# Side-chain swaps in a nanobody against aspartate carbamoyltransferase

The target was aspartate carbamoyltransferase from Burkholderiales.

Target sequence: MRFTLTALTLFAAANVWAGQPHGALERRQETVAQRGAEVMPFELAATVHMFKKTADGGIQQVVARDRSDATQIRLIRRHLREIQQEFMRRDFSSPATIHGNDMPGLATLRNAKPDELLVYYRNVAAGAELVYHGSDAETIKAVHQWFDAQVSDHGADAIEMHHHHSK

Starting nanobody: QVQLQESGGGLVQAGGSLRLSCAVSGITFSLYAMYWYRQAPGKQRELVAIILPEGFTYYADSAKGRFTISRDNTKNTVYLQMDNLKPEDTAVYYCNARLINVKYWGQGTQVTVSS

Computed backbone of the complex, before any changes:
Amino acid sequence: MRFTLTALTLFAAANVWAGQPHGALERRQETVAQRGAEVMPFELAATVHMFKKTADGGIQQVVARDRSDATQIRLIRRHLREIQQEFMRRDFSSPATIHGNDMPGLATLRNAKPDELLVYYRNVAAGAELVYHGSDAETIKAVHQWFDAQVSDHGADAIEMHHHHSK
Amino acid sequence: QVQLQESGGGLVQAGGSLRLSCAVSGITFSLYAMYWYRQAPGKQRELVAIILPEGFTYYADSAKGRFTISRDNTKNTVYLQMDNLKPEDTAVYYCNARLINVKYWGQGTQVTVSS
Repeated sequence: MRFTLTALTLFAAANVWAGQPHGALERRQETVAQRGAEVMPFELAATVHMFKKTADGGIQQVVARDRSDATQIRLIRRHLREIQQEFMRRDFSSPATIHGNDMPGLATLRNAKPDELLVYYRNVAAGAELVYHGSDAETIKAVHQWFDAQVSDHGADAIEMHHHHSK
Repeated sequence: QVQLQESGGGLVQAGGSLRLSCAVSGITFSLYAMYWYRQAPGKQRELVAIILPEGFTYYADSAKGRFTISRDNTKNTVYLQMDNLKPEDTAVYYCNARLINVKYWGQGTQVTVSS
């Protein structure tokens, strides 16, 4: 079954990449949707993806819309555990396949030493989350930039949540 | 005034164990991520282990399976239990506390592992 992670729904990005024409953004979101459907094992339309910037990094949460859908919940948790391990070894190929190699902040994250960026997994009700912990301002900024770009690329399928620094 | 005070180092034979402690004062300890680093003479300082405020731990490859980091927020102390010590573990061990842009270092404690 195709995943519809992305972009064909209503656009709600808090931060779009500067200087893009209107038609280019829509085509980009459609491309991200298609690639997301090839990469993720769960049904995007059956899930909610949330990106929350925090004072020391960020939280990426994925939950099933139907809290009783055990199959989607298991697929979400398996996928997020896999990408947590990939990100800890600085393998960002899955999101790069979806979004490209030039996402804001990604170069900094890809080059971060273990003591500069940690990514860890937690179960949550109906899904899972990845918690990103940056140890310095440059790494934290990179997480924030990367989250904003992901929200922009996914349009209405991704949600930006409240920041810890009350801005 | 912030103080990080390491203790528990010393001389131990290969295969032995040591427990390092780092007592912290002058900060709200429960908010800080705590780190252990080590530095052998003539080498760069290297990460050994991390424990986040929430309890998540990370170990460098050289430490996995042999070292255990823990924290006691009621005593404002982070620990490094080191088992099955090897001569290659000989170094000065430093604790480090971090919150966003704030970093504090201890003075270090010497660990020497003899053959």

Nothing was measured at the bench; all structures and effects on binding were predicted by a model.

## Asn101 to Leu

The first candidate changed the binder's Asn101 to Leu in CDR3 (numbering runs sequentially along each chain). The asparagine had rested against target Ala137 and hydrogen-bonded to its backbone. The predicted outcome was a gain in binding, and this candidate became the parent sequence.

Leu101 lay against target Asp136 and Ala137, and its neighbor Ile100 reached target Ala55. The added nonpolar contact apparently outweighed losing both the hydrogen bond and a salt bridge between binder Arg98 and target Asp115.

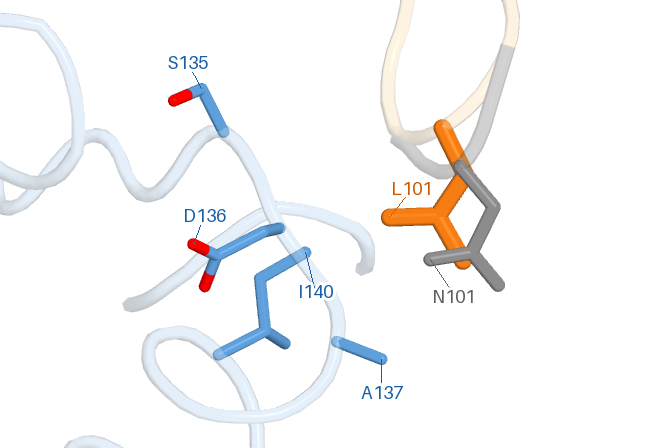
Asn101 to Leu, with the old side chain in gray, the new one in orange, and target residues including Asp136 and Ala137 in blue. Here and below, any dashes link polar atoms that lie close in one sampled model; the text counts only contacts that most of the models share.

## Phe56 to Tyr and Lys103 to Arg

This candidate paired Phe56 to Tyr in CDR2 with Lys103 to Arg in CDR3. Phe56 had lain against Leu118 and Tyr120 on a target strand, while Lys103 only grazed target Ser135. The prediction was a severe impairment, and the parent sequence was kept.

The model could not place the binder reliably, leaving no new contacts to inspect. This candidate alone could not show which swap was responsible.

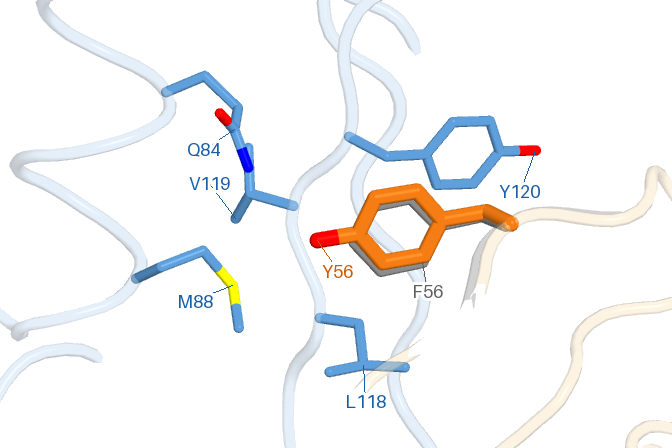
Phe56 to Tyr, overlaid on the parent's pose near target Leu118 and Tyr120.

## Lys103 to Arg

Next, Lys103 to Arg was made alone, replacing the lysine that skimmed target Ser135. The variant was predicted to perform far worse than the parent sequence and was dropped.

Again no dependable complex emerged. Arginine keeps the positive charge but ends in a broader, flatter group, which may have fitted poorly, although so faint a contact did not explain so large a loss. This swap could have accounted for the previous result by itself.

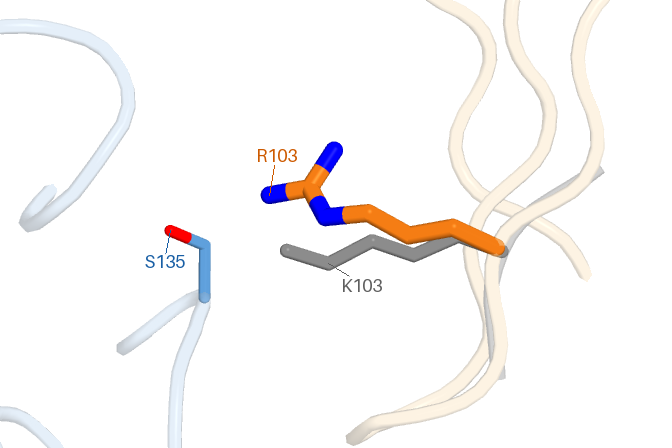
Lys103 to Arg beside target Ser135.

## Ile50 to Ser and Arg98 to Phe

Ile50 to Ser altered a CDR2 residue that touched target Asp115 and Leu118. Arg98 to Phe altered a CDR3 residue that hydrogen-bonded to target Ser135 and the backbone of Asp115. With both, predicted binding ranked far below that of the parent sequence, which stayed in place.

The binding geometry was uncertain. Serine offers little nonpolar surface to a leucine, and a phenyl ring cannot replace arginine's hydrogen bonds, so either swap could have been costly.

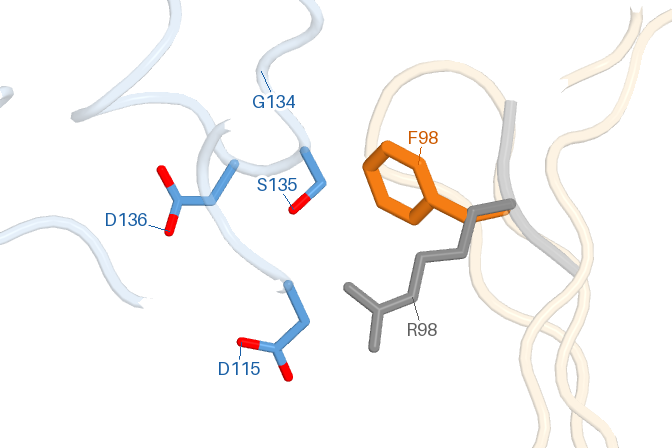
Arg98 to Phe, overlaid on the parent's pose near target Asp115 and Ser135.

## Phe56 to Asp and Tyr58 to Thr

Two CDR2 swaps came together, Phe56 to Asp and Tyr58 to Thr. Phe56 had covered target Leu118 and Tyr120, and Tyr58 had spanned target Met88, Pro114 and Leu118. Once they were replaced, the binder was expected to hold the target much more loosely, and neither swap was kept.

The model found no convincing arrangement. Small polar side chains probably could not cover this largely hydrophobic patch, and burying an aspartate's charge there would add a penalty.

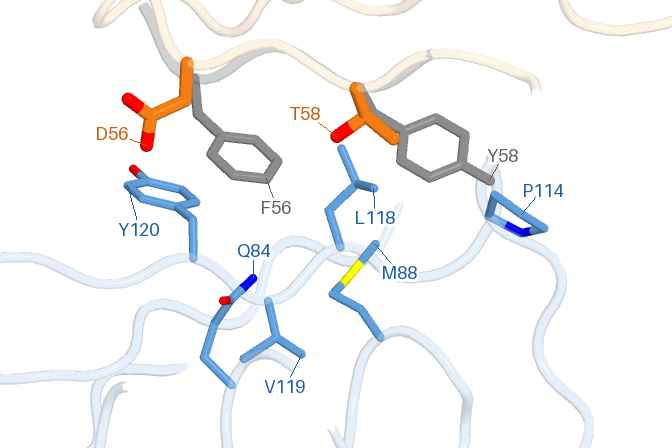
Phe56 to Asp and Tyr58 to Thr, overlaid on the parent's pose near target Met88, Pro114, Leu118 and Tyr120.

## Phe56 to Tyr and Leu99 to Arg

Phe56 to Tyr returned, now with Leu99 to Arg in CDR3. Phe56 had contacted target Leu118 and Tyr120, whereas Leu99 had no lasting contact with the target. The model indicated that binding would probably improve, and both swaps entered the parent sequence.

Tyr56 kept the same partners, Arg99 made no consistent contact, and binder Ile100 lost touch with target Ala55. These contacts did not explain the gain, and neither swap could be credited alone. Tyrosine was evidently acceptable at position 56, which showed why a swap from a rejected pair can deserve another test.

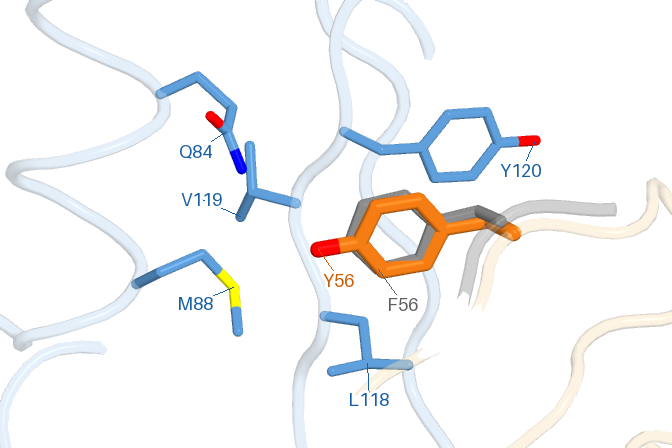
Phe56 to Tyr beside target Met88, Leu118 and Tyr120.

## Leu31 to Thr and Tyr58 to Asn

Leu31 to Thr changed a CDR1 residue with no regular target partner, while Tyr58 to Asn replaced the ring lying across target Met88, Pro114 and Leu118. The computed outcome was a large loss of binding, so the parent sequence stood.

No trustworthy structure resulted. Removing the ring seemed the likelier cause, since asparagine is shorter and more polar, but an effect of Thr31 on its loop could not be excluded.

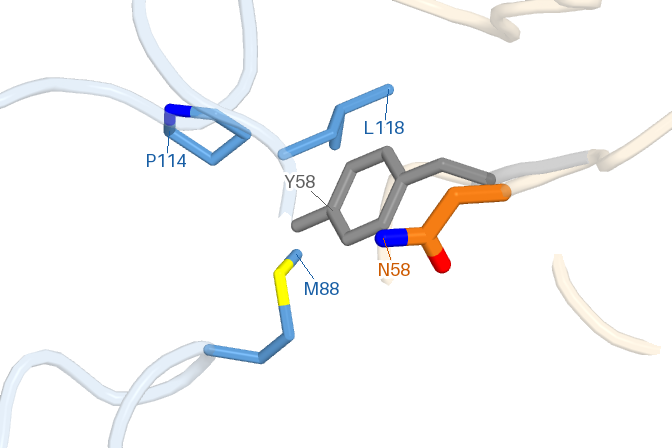
Tyr58 to Asn, overlaid on the parent's pose near target Met88, Pro114 and Leu118.

## Arg98 to Asn and Leu101 to Ile

Within CDR3, Arg98 to Asn accompanied Leu101 to Ile. In the parent sequence, Arg98 hydrogen-bonded to the backbone of target Asp115, and Leu101 touched target Ala137. The model's verdict was a probable improvement, and both swaps were carried forward.

Asn98 settled against target Ser135, and Ile101 met target Asp136 and Ala137. Nearby, binder Ile100 regained target Ala55, and binder Lys103 formed a hydrogen bond to the Ser135 backbone. A shorter residue at 98 and different branching at 101 may together have seated the loop better.

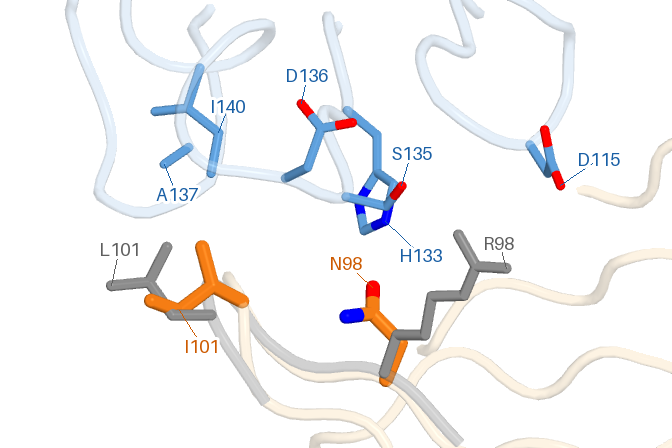
Arg98 to Asn and Leu101 to Ile near target Asp115, Ser135, Asp136 and Ala137.

## Glu54 to Asn and Tyr56 to Phe

This candidate combined Glu54 to Asn with Tyr56 to Phe, both in CDR2. Glu54 had leaned on target Tyr120 and hydrogen-bonded to it, and Tyr56 had touched target Leu118 and Tyr120. In the predictions, the variant performed worse than the parent sequence and was set aside.

Asn54 kept only the hydrogen bond, and Phe56 touched only Tyr120, although binder Leu47 picked up target Pro114. Thinner coverage of the target strand was a plausible cause, with each swap's share unknown.

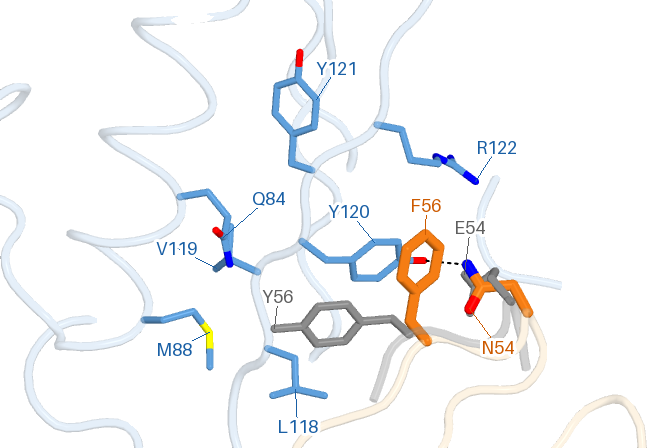
Glu54 to Asn and Tyr56 to Phe beside target Leu118, Tyr120 and Arg122.

## Glu54 to Gly and Ile101 to Asp

Glu54 to Gly changed the hydrogen-bond partner of target Tyr120, and Ile101 to Asp changed the residue against target Asp136 and Ala137. The candidate ranked alongside the parent sequence in predicted binding and was not adopted.

Gly54 made no stable contact. Asp101 kept both partners and hydrogen-bonded to the Ala137 backbone, but brought its negative charge close to Asp136. Binder Ile100 shifted from target Ala55 to Ile140. Gains and losses may have cancelled, so neither swap was necessarily neutral alone.

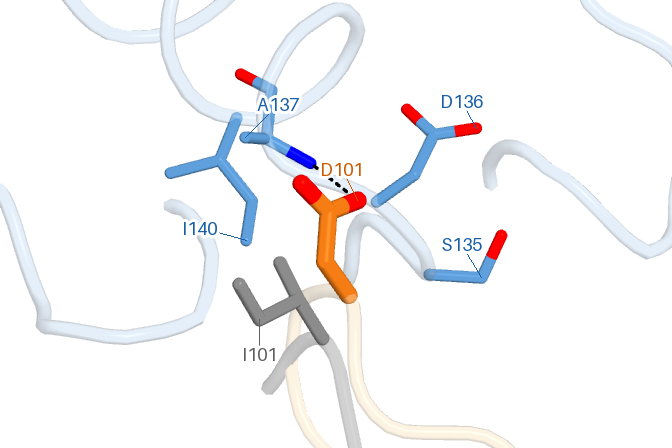
Ile101 to Asp near target Asp136, Ala137 and Ile140.

## Glu54 to Trp and Ile100 to Tyr

Here Glu54 to Trp was joined by Ile100 to Tyr. The old residues had engaged target Tyr120 and Ala55, respectively. With the pair in place, the modelled binder bound far more loosely, and the candidate was discarded.

Trp54 touched Tyr120 without a hydrogen bond, Tyr100 reached target Ala55 and Asp56, and binder Tyr56 lost target Leu118. The bulkier rings may have disturbed the fit of CDR2 against the strand.

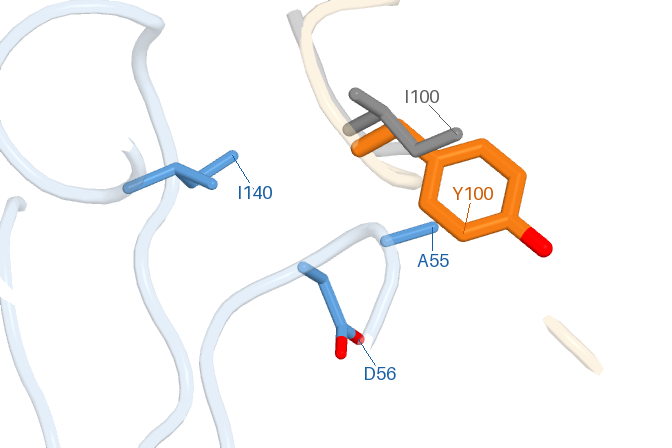
Ile100 to Tyr near target Ala55, Asp56 and Ile140.

## Ile50 to Val

The single swap Ile50 to Val trimmed one carbon from a side chain touching target Asp115 and Leu118. Binding was predicted to be compromised, so isoleucine stayed.

Val50 still met Leu118 but no longer reached Asp115, and a new contact between binder Leu47 and target Pro114 did not make up the difference. The position appeared to need isoleucine's full reach, consistent with the loss when serine was tried there in a pair.

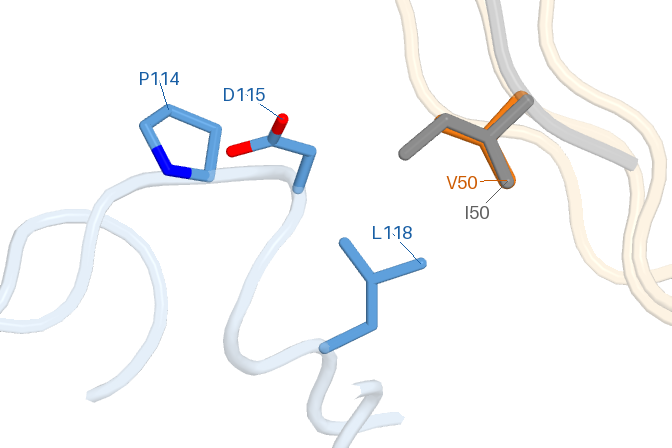
Ile50 to Val beside target Pro114, Asp115 and Leu118.

## Leu52 to Asn and Ile100 to Leu

Leu52 to Asn changed a CDR2 residue nestled among target Leu118, Tyr120 and His133, while Ile100 to Leu changed the partner of target Ala55. The result was a steep predicted loss of binding, and neither swap was retained.

Asn52 held only Tyr120, while Leu100 touched target Ala55 and Asp56. Binder Glu54 traded its hydrogen bond to Tyr120 for a salt bridge with target Arg122. Binder Tyr56 lost Leu118, and binder Lys103 lost its bond to Ser135. Removing a central hydrophobic residue probably unsettled its surroundings, though Leu100 may have contributed.

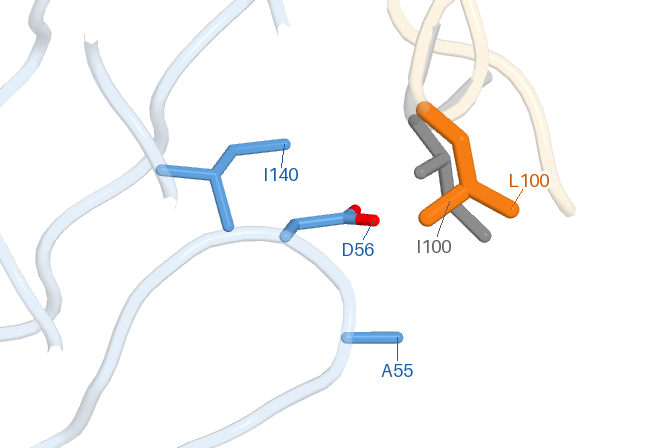
Ile100 to Leu near target Ala55, Asp56 and Ile140.

## Tyr56 to Val and Tyr58 to Ala

Tyr56 to Val and Tyr58 to Ala replaced the rings that together covered target Met88, Pro114, Leu118 and Tyr120. The forecast was a major impairment, and the parent sequence remained.

The model did not settle on a binding mode. Both replacements were nonpolar, which suggested that this patch needed the size and flat shape of a ring as well as hydrophobicity.

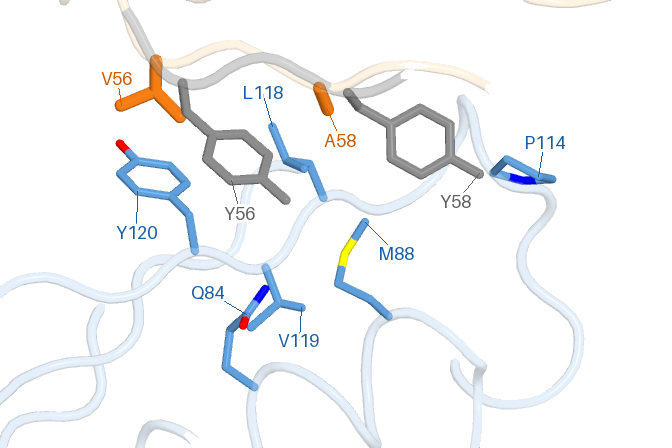
Tyr56 to Val and Tyr58 to Ala with target Met88, Pro114, Leu118 and Tyr120.

## Tyr58 to Gln and Ile100 to Val

This candidate carried Tyr58 to Gln and Ile100 to Val. Tyr58 had contacted target Met88, Pro114 and Leu118, and Ile100 had contacted target Ala55. The variant was computed to perform far worse than the parent sequence and was rejected.

Gln58 retained Met88 and Leu118 but missed Pro114. Val100 kept Ala55, while binder Ile101 lost target Asp136. Aromatic rings stack well against proline, so the missing ring was a likely cause, though not an isolated one.

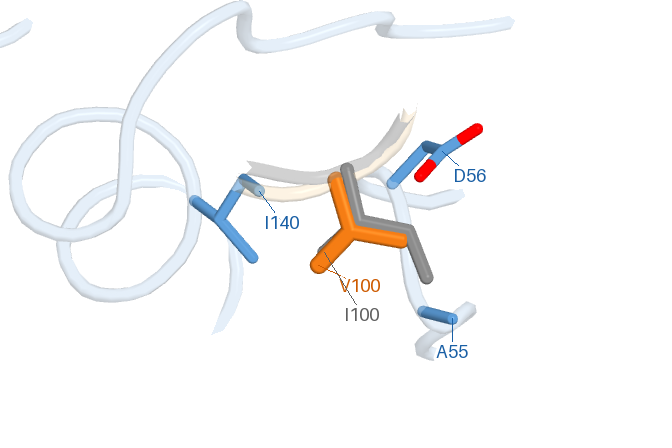
Ile100 to Val near target Ala55, Asp56 and Ile140.

## The resulting design

The best design differed from the start by Phe56 to Tyr, Arg98 to Asn, Leu99 to Arg and Asn101 to Ile, the last by way of leucine. It was predicted to bind far better than the starting nanobody, with a confidently modelled interface.

Final nanobody: QVQLQESGGGLVQAGGSLRLSCAVSGITFSLYAMYWYRQAPGKQRELVAIILPEGYTYYADSAKGRFTISRDNTKNTVYLQMDNLKPEDTAVYYCNANRIIVKYWGQGTQVTVSS

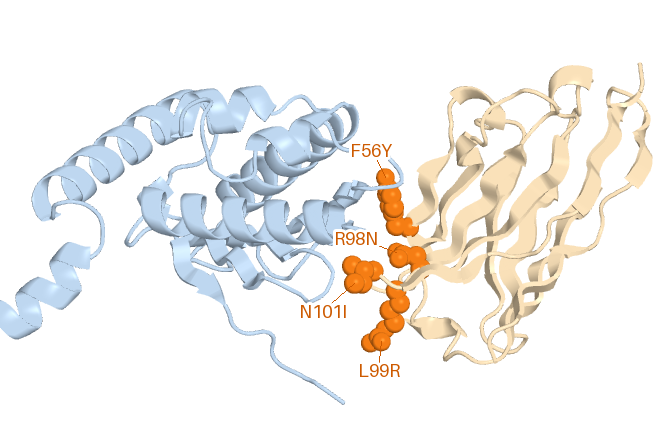
The whole final complex, with the target in pale blue, the binder in pale orange, and side chains that differ from the start as orange spheres.

## What the predictions favored

The predictions favored a hydrophobic and aromatic CDR2 centered on target Leu118: isoleucine at 50, leucine at 52, and rings at 56 and 58, both tyrosine in the best design. Every candidate lacking Tyr58 fared far worse, although each carried a second swap. Binder Glu54 hydrogen-bonded to target Tyr120 but was dispensable in one pairing. Binder Tyr35, Tyr37 and Leu47 gathered around target Asp115 and were never varied.

In CDR3, the favored combination was a compact Asn98 and a lysine at 103 beside target Ser135, isoleucine at 100 against target Ala55, and a branched nonpolar residue at 101 against target Asp136 and Ala137. Binder Arg99 had no clear interface role.

The predictions argued most directly against shortening Ile50 or putting arginine at 103. Paired swaps also cautioned against small or nonaromatic polar residues at 52, 56 and 58, and against adding bulky rings at both 54 and 100.